Tuning a nanobody against a bacterial Pleckstrin homology domain

The starting design is a nanobody (VHH) that lies across the strands of a bacterial Pleckstrin homology domain-containing protein from Bacillales, touching them with its CDR loops and part of its framework. Nothing here is measured in a laboratory: both the structures and the effects of mutations are computed predictions.

Target sequence: MNWIAVQPYYKINRVVDGIEQRTEEQRRKMYLYEDRIVTKYRVFPLGQVFDLSYRTIGGEGGFLYLHTQQGVYSYTVKEDPRTFIEAFKQL

Starting nanobody: EVQLVESGGGVVQPGGSLRLSCAASGFTISDYFMYWYRQAAGIERELIASILFDGSTYYVDSVKGRFTISRDNSENTMYLQMNSLRAEDTGLYYCAKSNRSRFDEYDGDGPRILVWGQGTLVTVSS

Predicted complex (target, then binder):
């Protein structure tokens, strides 16, 4: 497997159990290949991906947006995605 | 009840302009990602423009510079200004709403369901 770039992203669950409330996080990885972007549950052929953009929410965290033929897919990120975005744009 | 009603379609000559409206009820449009899609005969619906929670806009290359998506939050209405129309712009134009709001947890791996309007027909012919 010859991925070009990798971006960690997170699934965030708020769990309410009686009087307790906590946040659970699943760390996942998004992979850029020459012809596709692959997440845990999705494959995006690059012909269907028009652009990637990023919005910070204070500090280092934020949202990575994949602009595709089917619409915008949002992923929660904690590591700066600019390297991943730059790698996408060089293809 | 969530409802999207498109209007403003019609017959126009090449080079002409139209402004489409998408009147929304049952939700606040600025809380959702909103989209314009179009569908030509024999082709699947294609995204043409999107507007995000913060008002940021994105366009596919085929309409960039010619089309402008906007919204009026006081009227709960989204618009598509279409200029320099071409024959290949002919089709049924749909507005659509994301299923997740600015208040939901973002999960691009999760189910993705759009709410659609009925569509408004745009015909570009000489």
């Amino acid at each position: 497997m010859n991925w070009i770039a990798v971006q960690p992203y997170y699934k965030i669950n708020r769990v309410v159990d009686g009087i307790e409330q906590r946040t659970e996080e699943q760390r996942r990885k998004m992979y850029l290949y020459e012809d596709r972007i692959v997440t845990k549950y999705r494959v995006f052929p690059l012909g269907q991906v028009f652009d990637l953009s990023y919005r910070t929410i204070g500090g280092e965290g934020g949202f990575l947006y994949l602009h595709t033929q089917q619409g915008v897919y949002s992923y929660t990120v904690k590591e700066d995605p600019r390297t991943f975005i730059e790698a996408f744009k060089q293809l | 009840e969530v409802q999207l009603v498109e209007s403003g379609g019609g017959v126009v000559q090449p080079g002409g302009s139209l402004r489409l409206s998408c009147a929304a009820s049952g939700f606040t449009i600025s809380d959702y990602f909103m989209y314009w899609y179009r569908q030509a005969a024999g082709i699947e619906r294609e995204l043409i423009a999107s507007i995000l929670f913060d008002g940021s806009t994105y366009y596919v290359d085929s309409v960039k510079g010619r089309f402008t998506i906007s919204r009026d939050n006081s009227e709960n209405t989204m618009y598509l200004q279409m200029n320099s129309l071409r024959a290949e712009d002919t089709g049924l134009y749909y507005c659509a709403k994301s299923n997740r709001s600015r208040f939901d947890e973002y999960d691009g791996d999760g189910p993705r369901i759009l709410v659609w309007g009925q569509g408004t027909l745009v015909t570009v012919s000489s």

Numbering runs sequentially along each chain rather than by an antibody scheme, and residues belong to the nanobody unless marked as the target's. F33 in CDR1 and L52 in CDR2 rest against target Y65 and V72, while Y35 covers target G71 and V72. Y58 meets target S53 and H67, and framework residues Y37, L47 and V60 reach target Q70, Q69 and F50, respectively. CDR3 adds a polar network, in which E105, D107 and D109 pair with positive charges on the target. This nanobody is the first working design. Each step mutates the working design and is compared with it.

In step 1, variant Y35W+G108R is predicted to be a severely compromised binder. Originally, Y35 hydrogen bonds to the backbone of target V72, and the G108 backbone bonds to target R42, S74 and Y75. The variant cannot be placed reliably, so its contacts are unknown. Tryptophan lacks the tyrosine hydroxyl, and arginine may crowd a close backbone approach. Both mutations are dropped.

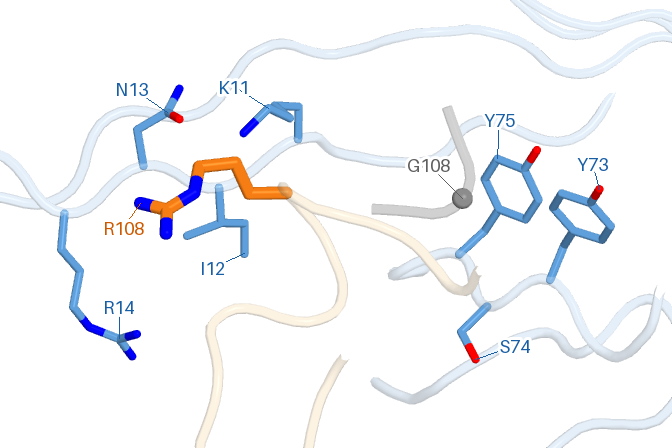
G108R laid onto the earlier pose near target K11, R14 and Y75, with the old residue in gray, the new in orange and target residues in blue. The close-ups each come from a single predicted structure, whose polar contacts are dashed; the description keeps to bonds found in a majority of the models.

After Y35E+D109N in step 2, the predicted affinity is far lower, and the pair is discarded. D109 normally forms a salt bridge with target R28 and hydrogen bonds to target Y9, T39 and Y75. No dependable pose emerges, but removing that charge and the aromatic ring at 35 plausibly weakens separate parts of the interface at once.

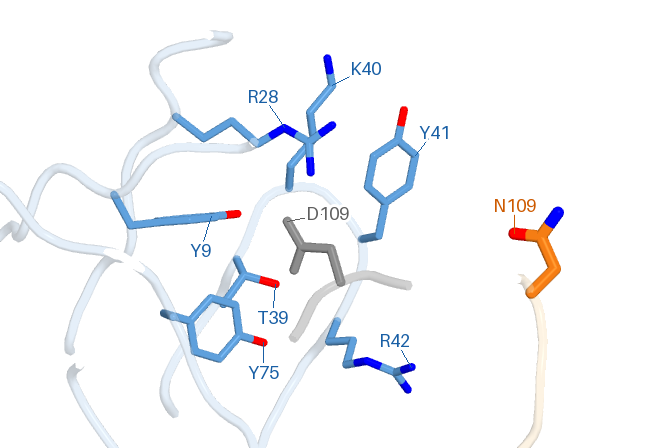
D109N laid onto the earlier pose among target Y9, R28, T39 and Y75.

Step 3 makes Y58K+G108F, and the computed consequence for complex formation is a large loss. Lysine replaces a ring that lies against target H67 and hydrogen bonds to target S53, while phenylalanine adds bulk where glycine has none. Either could be responsible, and the variant's placement is too uncertain to decide. The working design stays.

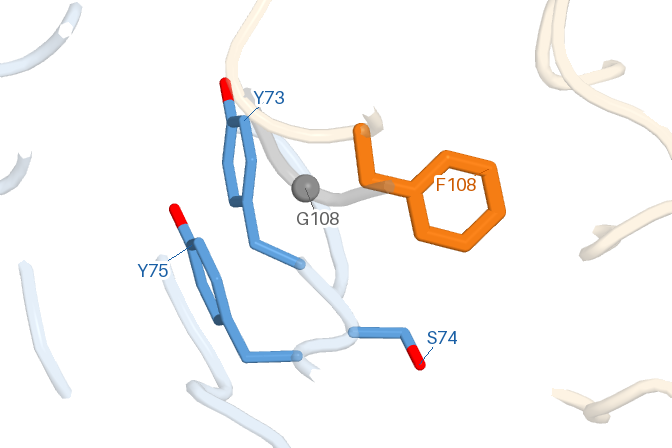
G108F beside target Y73, S74 and Y75.

In step 4, variant S98D+I113Y is predicted to be an improved binder. Neither original residue holds a steady contact. Afterwards, D98 only grazes target V72, and Y113 still has no lasting partner. Elsewhere, the Y37 hydrogen bond moves from the backbone of target Q70 to that of target Q69, a residue the L47 backbone now also bonds to. The benefit may therefore be indirect, through the shape of CDR3. Both mutations enter the working design.

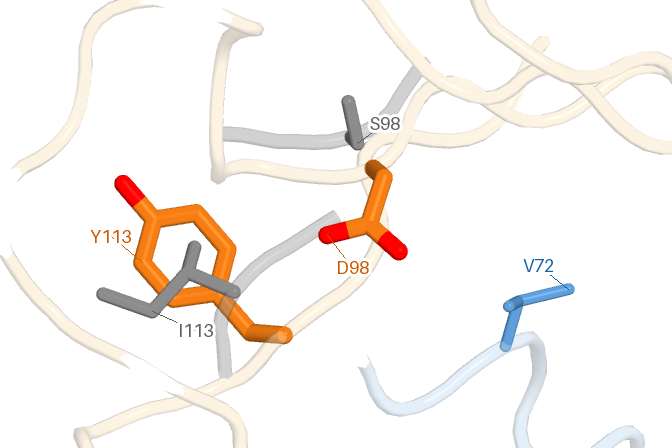
S98D+I113Y shown with target V72.

After S50G+Y58K in step 5, the expected affinity is much lower, and no reliable pose remains. In the working design, S50 only brushes target V72, whereas Y58 lies against target F50, D51 and H67. A second heavy loss involving Y58K casts suspicion on the lysine, although glycine could also loosen CDR2. Neither is kept.

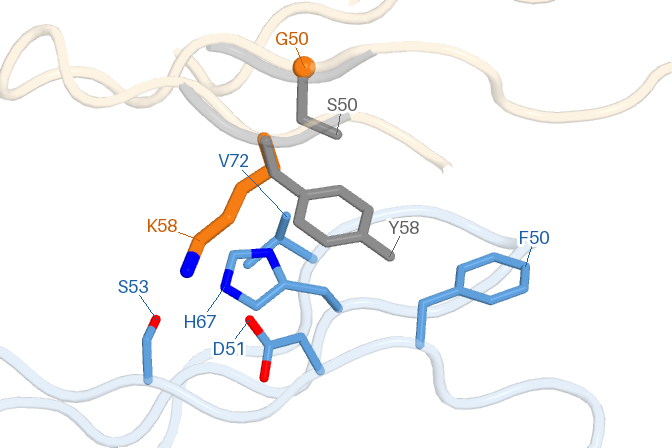
S50G+Y58K laid onto the earlier pose near target F50, D51, H67 and V72.

Step 6 makes F33L+R112N, with essentially no difference to predicted binding. Leucine gives up the packing of F33 on target Y65 and scarcely reaches target V72. Asparagine trades the R112 hydrogen bond to the backbone of target Q70 for bonds to target R42 and Y73, and R100 gains one to the backbone of target V72. Losses and gains may cancel, and the pair is not adopted.

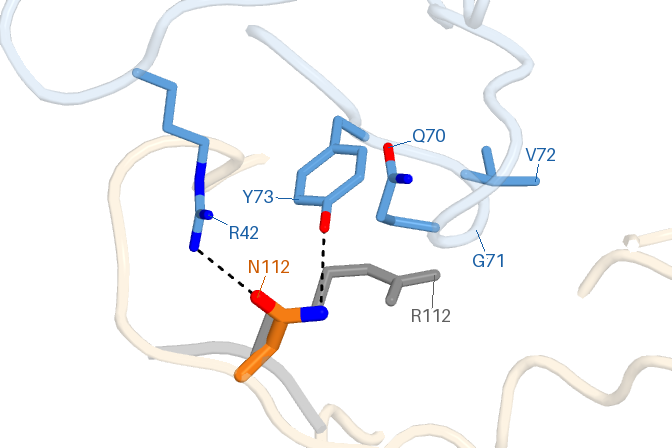
R112N near target R42, Q70 and Y73.

In step 7, variant Y35H+G108D is modelled as a weaker binder. Histidine still covers target G71 and V72 but loses the backbone hydrogen bond. D108 engages target Y9, R28 and T39, the usual partners of D109, which loses its bond to target Y9 and pairs with target K11. This suggests that the loop slips, so the new contacts partly just replace old ones. The variant is set aside.

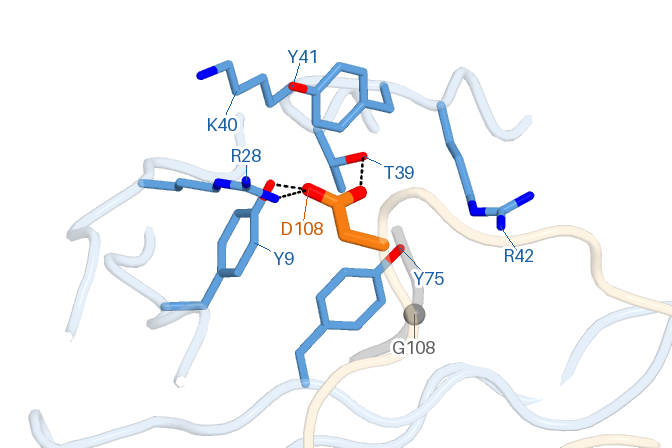
G108D among target Y9, R28, T39 and Y41.

After R112Y+L114S in step 8, the predicted affinity is lower. Tyrosine stays against target Y73 but lacks arginine's contacts with target Q70 and G71, and serine loses the light touch of L114 on target Q70. Both mutations withdraw from the same target loop, which may explain the decline. Neither is retained.

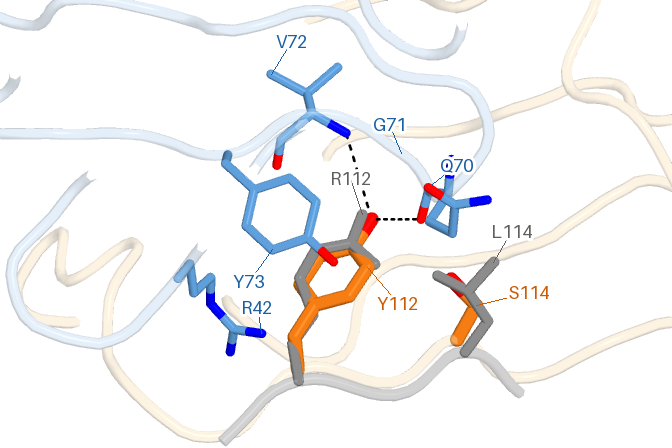
R112Y+L114S beside target Q70, G71 and Y73.

Step 9 makes F33M+R112P, and the result is a large loss in predicted binding. Methionine preserves the contacts with target Y65 and V72. Proline keeps only target Y73, and L47 comes away from target F50 and Q69. Proline restricts the backbone and cannot donate a hydrogen bond, so it seems the likelier cause, though it is not tested alone. The pair is dropped.

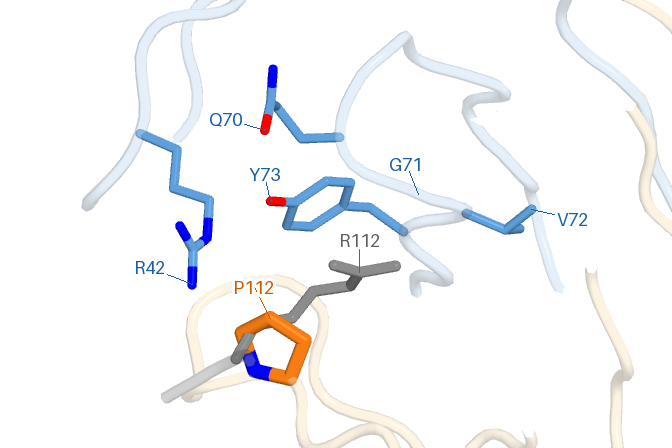
R112P beside target Q70, G71 and Y73.

In step 10, variant D109N+L114V is predicted to be a compromised binder and is rejected. Valine skims target Q70 much as leucine does. Asparagine, though nearly the shape of aspartate, loses the salt bridge to target R28 and the surrounding hydrogen bonds, keeping only its packing on target Y41. G108 also loses its backbone pairing with target S74. The charge at 109 appears to help organize this region.

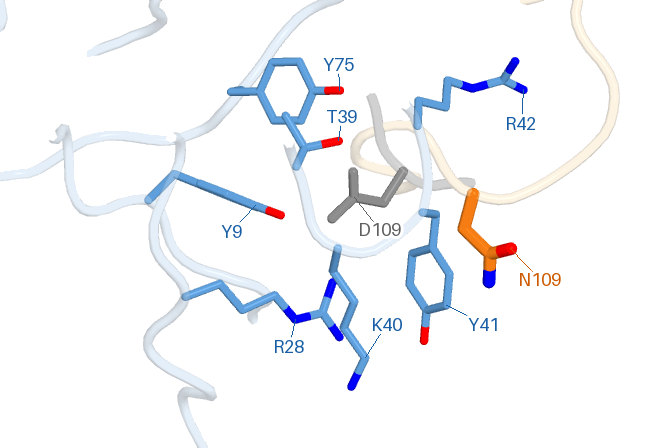
D109N with target Y9, R28, Y41 and Y75.

After Y58G+E105S in step 11, the computed affinity is lower. Glycine abandons target F50 and D51 and hardly reaches target H67. E105 has only glancing contacts with target K11 through R14, which serine reduces to target I12. The missing tyrosine is the larger structural change and the more plausible explanation. The working design is unchanged.

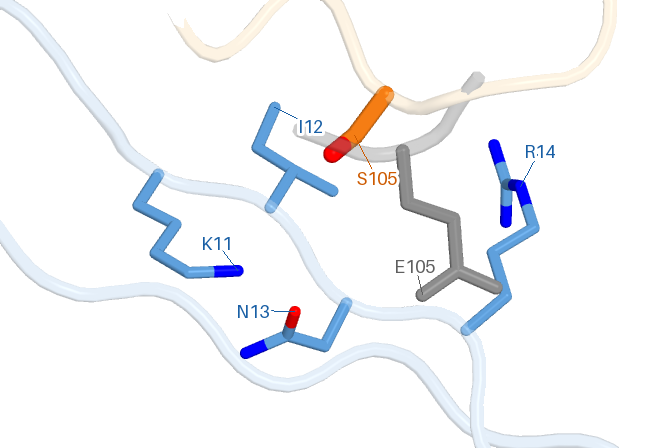
E105S near target K11, I12, N13 and R14.

Step 12 makes Y58N+G110D, with no appreciable consequence for modelled complex formation. Unlike glycine, asparagine at 58 remains against target H67 and hydrogen bonds to target D51. D110 preserves the backbone bond to target R42 and adds a salt bridge to target K11. These polar contacts may make up for the lost ring, but the variant is not carried forward.

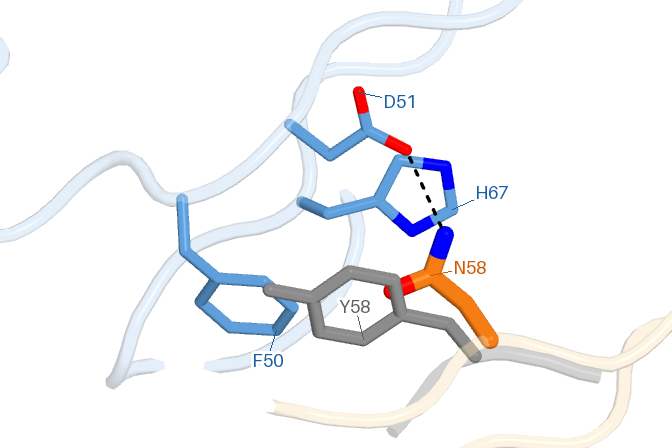
Y58N beside target F50, D51 and H67.

In step 13, variant Y106W+R112I is expected to be a poorer binder. Tryptophan reaches target S74 from a position with no steady contact in the working design. Isoleucine, like tyrosine and proline before it, holds target Y73 but releases target Q70 and G71. The added packing apparently does not cover that cost, and both mutations are discarded.

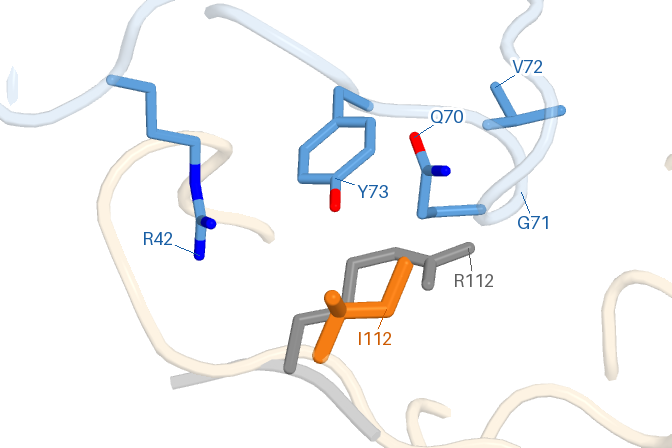
R112I near target Q70, G71 and Y73.

After Y106R+R112N in step 14, the predicted affinity is higher. Neither new side chain contacts the target steadily, and the R112 contacts disappear, so local interactions do not explain the gain. Instead, the pose shifts. R100 bonds to the backbone of target V72, and E105 settles against target F63 and bonds to target Y65. Some contacts lapse, including Y58 with target F50 and D109 with target Y9. Since R112N brings no net gain alongside F33L, the credit stays with the pair, and both join the working design.

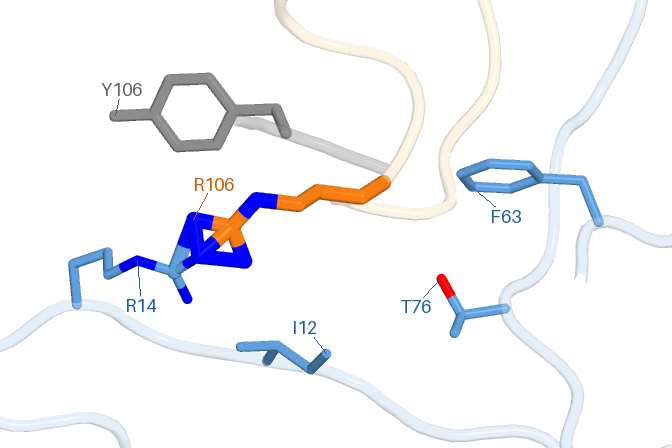
Y106R near target I12, R14, F63 and T76, with the old binder laid onto the new pose.

Step 15 makes F103G+G108V, and the computed consequence for binding is a loss. Position 103 has no steady contact before or after. Valine lies against target Y75, and D109 gains a salt bridge to target R28 but loses the backbone pairing it now has with target S74. That pairing, or internal support from F103, may matter more than the added contacts. Neither mutation is kept.

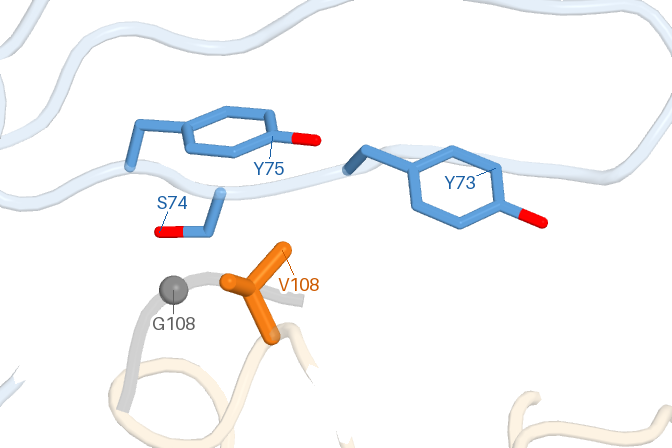
G108V beside target Y73, S74 and Y75, with the old binder laid onto the new pose.

In step 16, variant E105Y+R106V is predicted to be a much weaker binder and is dropped. E105 lies along target F63 and Y65 and hydrogen bonds to the latter, whereas tyrosine leaves both for target S74. Valine adds only faint contacts with target K11 and S74. Leaving the aromatic patch is a reasonable explanation, although R106 may also contribute indirectly.

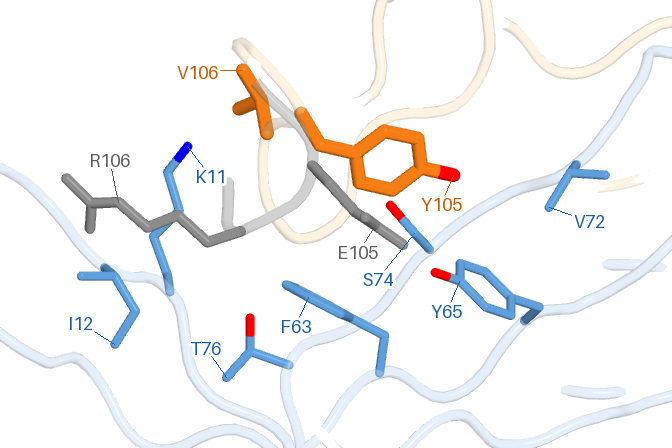
E105Y+R106V with target K11, F63, Y65 and S74.

After F33Y+D107Q in step 17, the modelled affinity is about the same. Y33 keeps target V72 but loses target Y65. Where D107 only brushes target K11 and I12, glutamine rests on target Y75 and hydrogen bonds to target T76. Meanwhile, E105 loses its bond to target Y65, and D109 its pairing with target S74. The exchange looks even, and the working design stands.

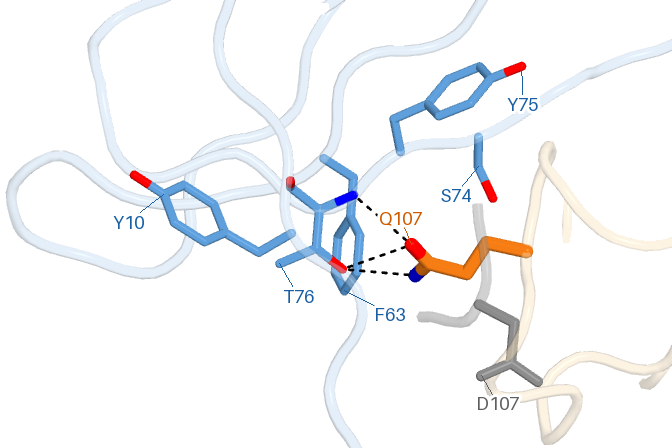
D107Q near target S74, Y75 and T76, with the old binder laid onto the new pose.

Step 18 makes F33R+G110D, with a loss in predicted binding. Arginine retains target V72, but both it and L52 lose target Y65. D110 again pairs with target K11, yet R100 loses its bond to target V72 and sits near the like-charged target R42. Poorer cover of the hydrophobic patch and charge repulsion may both contribute. The pair is rejected.

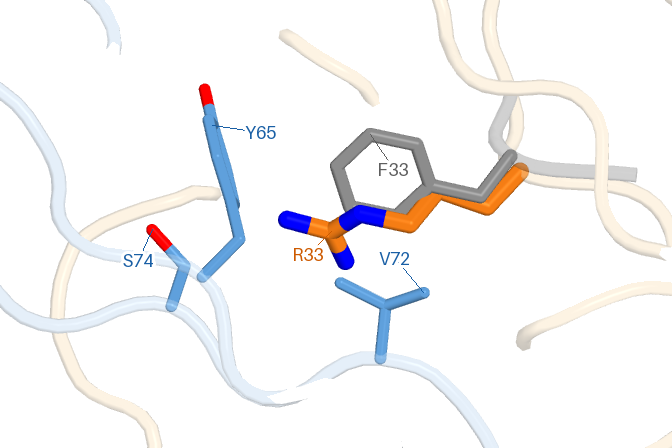
F33R beside target Y65, V72 and S74.

In step 19, variant D98W+R106D is predicted to be a severely compromised binder, with no trustworthy pose, and is discarded. Neither D98 nor R106 touches the target steadily, so contacts offer no explanation. Added bulk at 98 or reversed charge at 106 might alter how CDR3 folds.

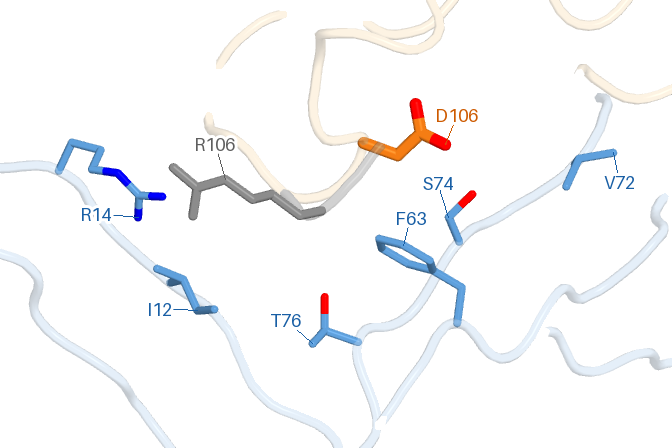
R106D laid onto the earlier pose near target I12, R14, F63 and T76.

The best design overall is the one from step 14, carrying S98D+Y106R+R112N+I113Y. It is predicted to bind far better than the start, although confidence in its modelled interface is only moderate.

Final nanobody: EVQLVESGGGVVQPGGSLRLSCAASGFTISDYFMYWYRQAAGIERELIASILFDGSTYYVDSVKGRFTISRDNSENTMYLQMNSLRAEDTGLYYCAKDNRSRFDERDGDGPNYLVWGQGTLVTVSS

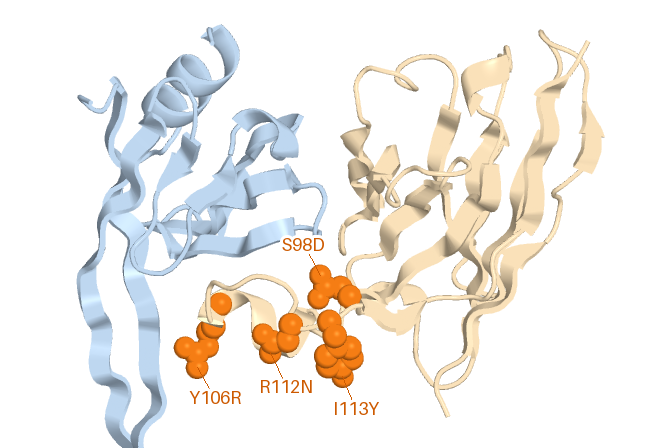
The final complex, with the target in pale blue, the nanobody in pale orange and the side chains changed by S98D+Y106R+R112N+I113Y as orange spheres.

The predictions favor a binder that covers target Y65, H67, G71 and V72 with aromatic and hydrophobic side chains, here F33, Y35, L52 and Y58. The tyrosines also hydrogen bond, Y35 to the backbone of target V72 and Y58 to target S53. Framework residues Y37, L47 and V60 extend this surface to target Q69 and F50. In CDR3, the favored arrangement has R100 bonding to the backbone of target V72, E105 against target F63 and Y65, the D109 backbone paired with target S74, and P111 on target G71 and Y73. D98, R106, N112 and Y113 make no steady target contact and seem to help by positioning other residues.

Because the mutations come in pairs, advice on what to avoid is tentative. The predictions disfavor every variant that replaces Y35, E105, G108 or D109, as well as those with lysine or glycine at 58, methionine or arginine at 33, or tyrosine, proline or isoleucine at 112. They favor keeping the aromatic cover and the glycine at 108 while tuning the surrounding CDR3 residues, and an extra salt bridge is no assurance of tighter predicted binding.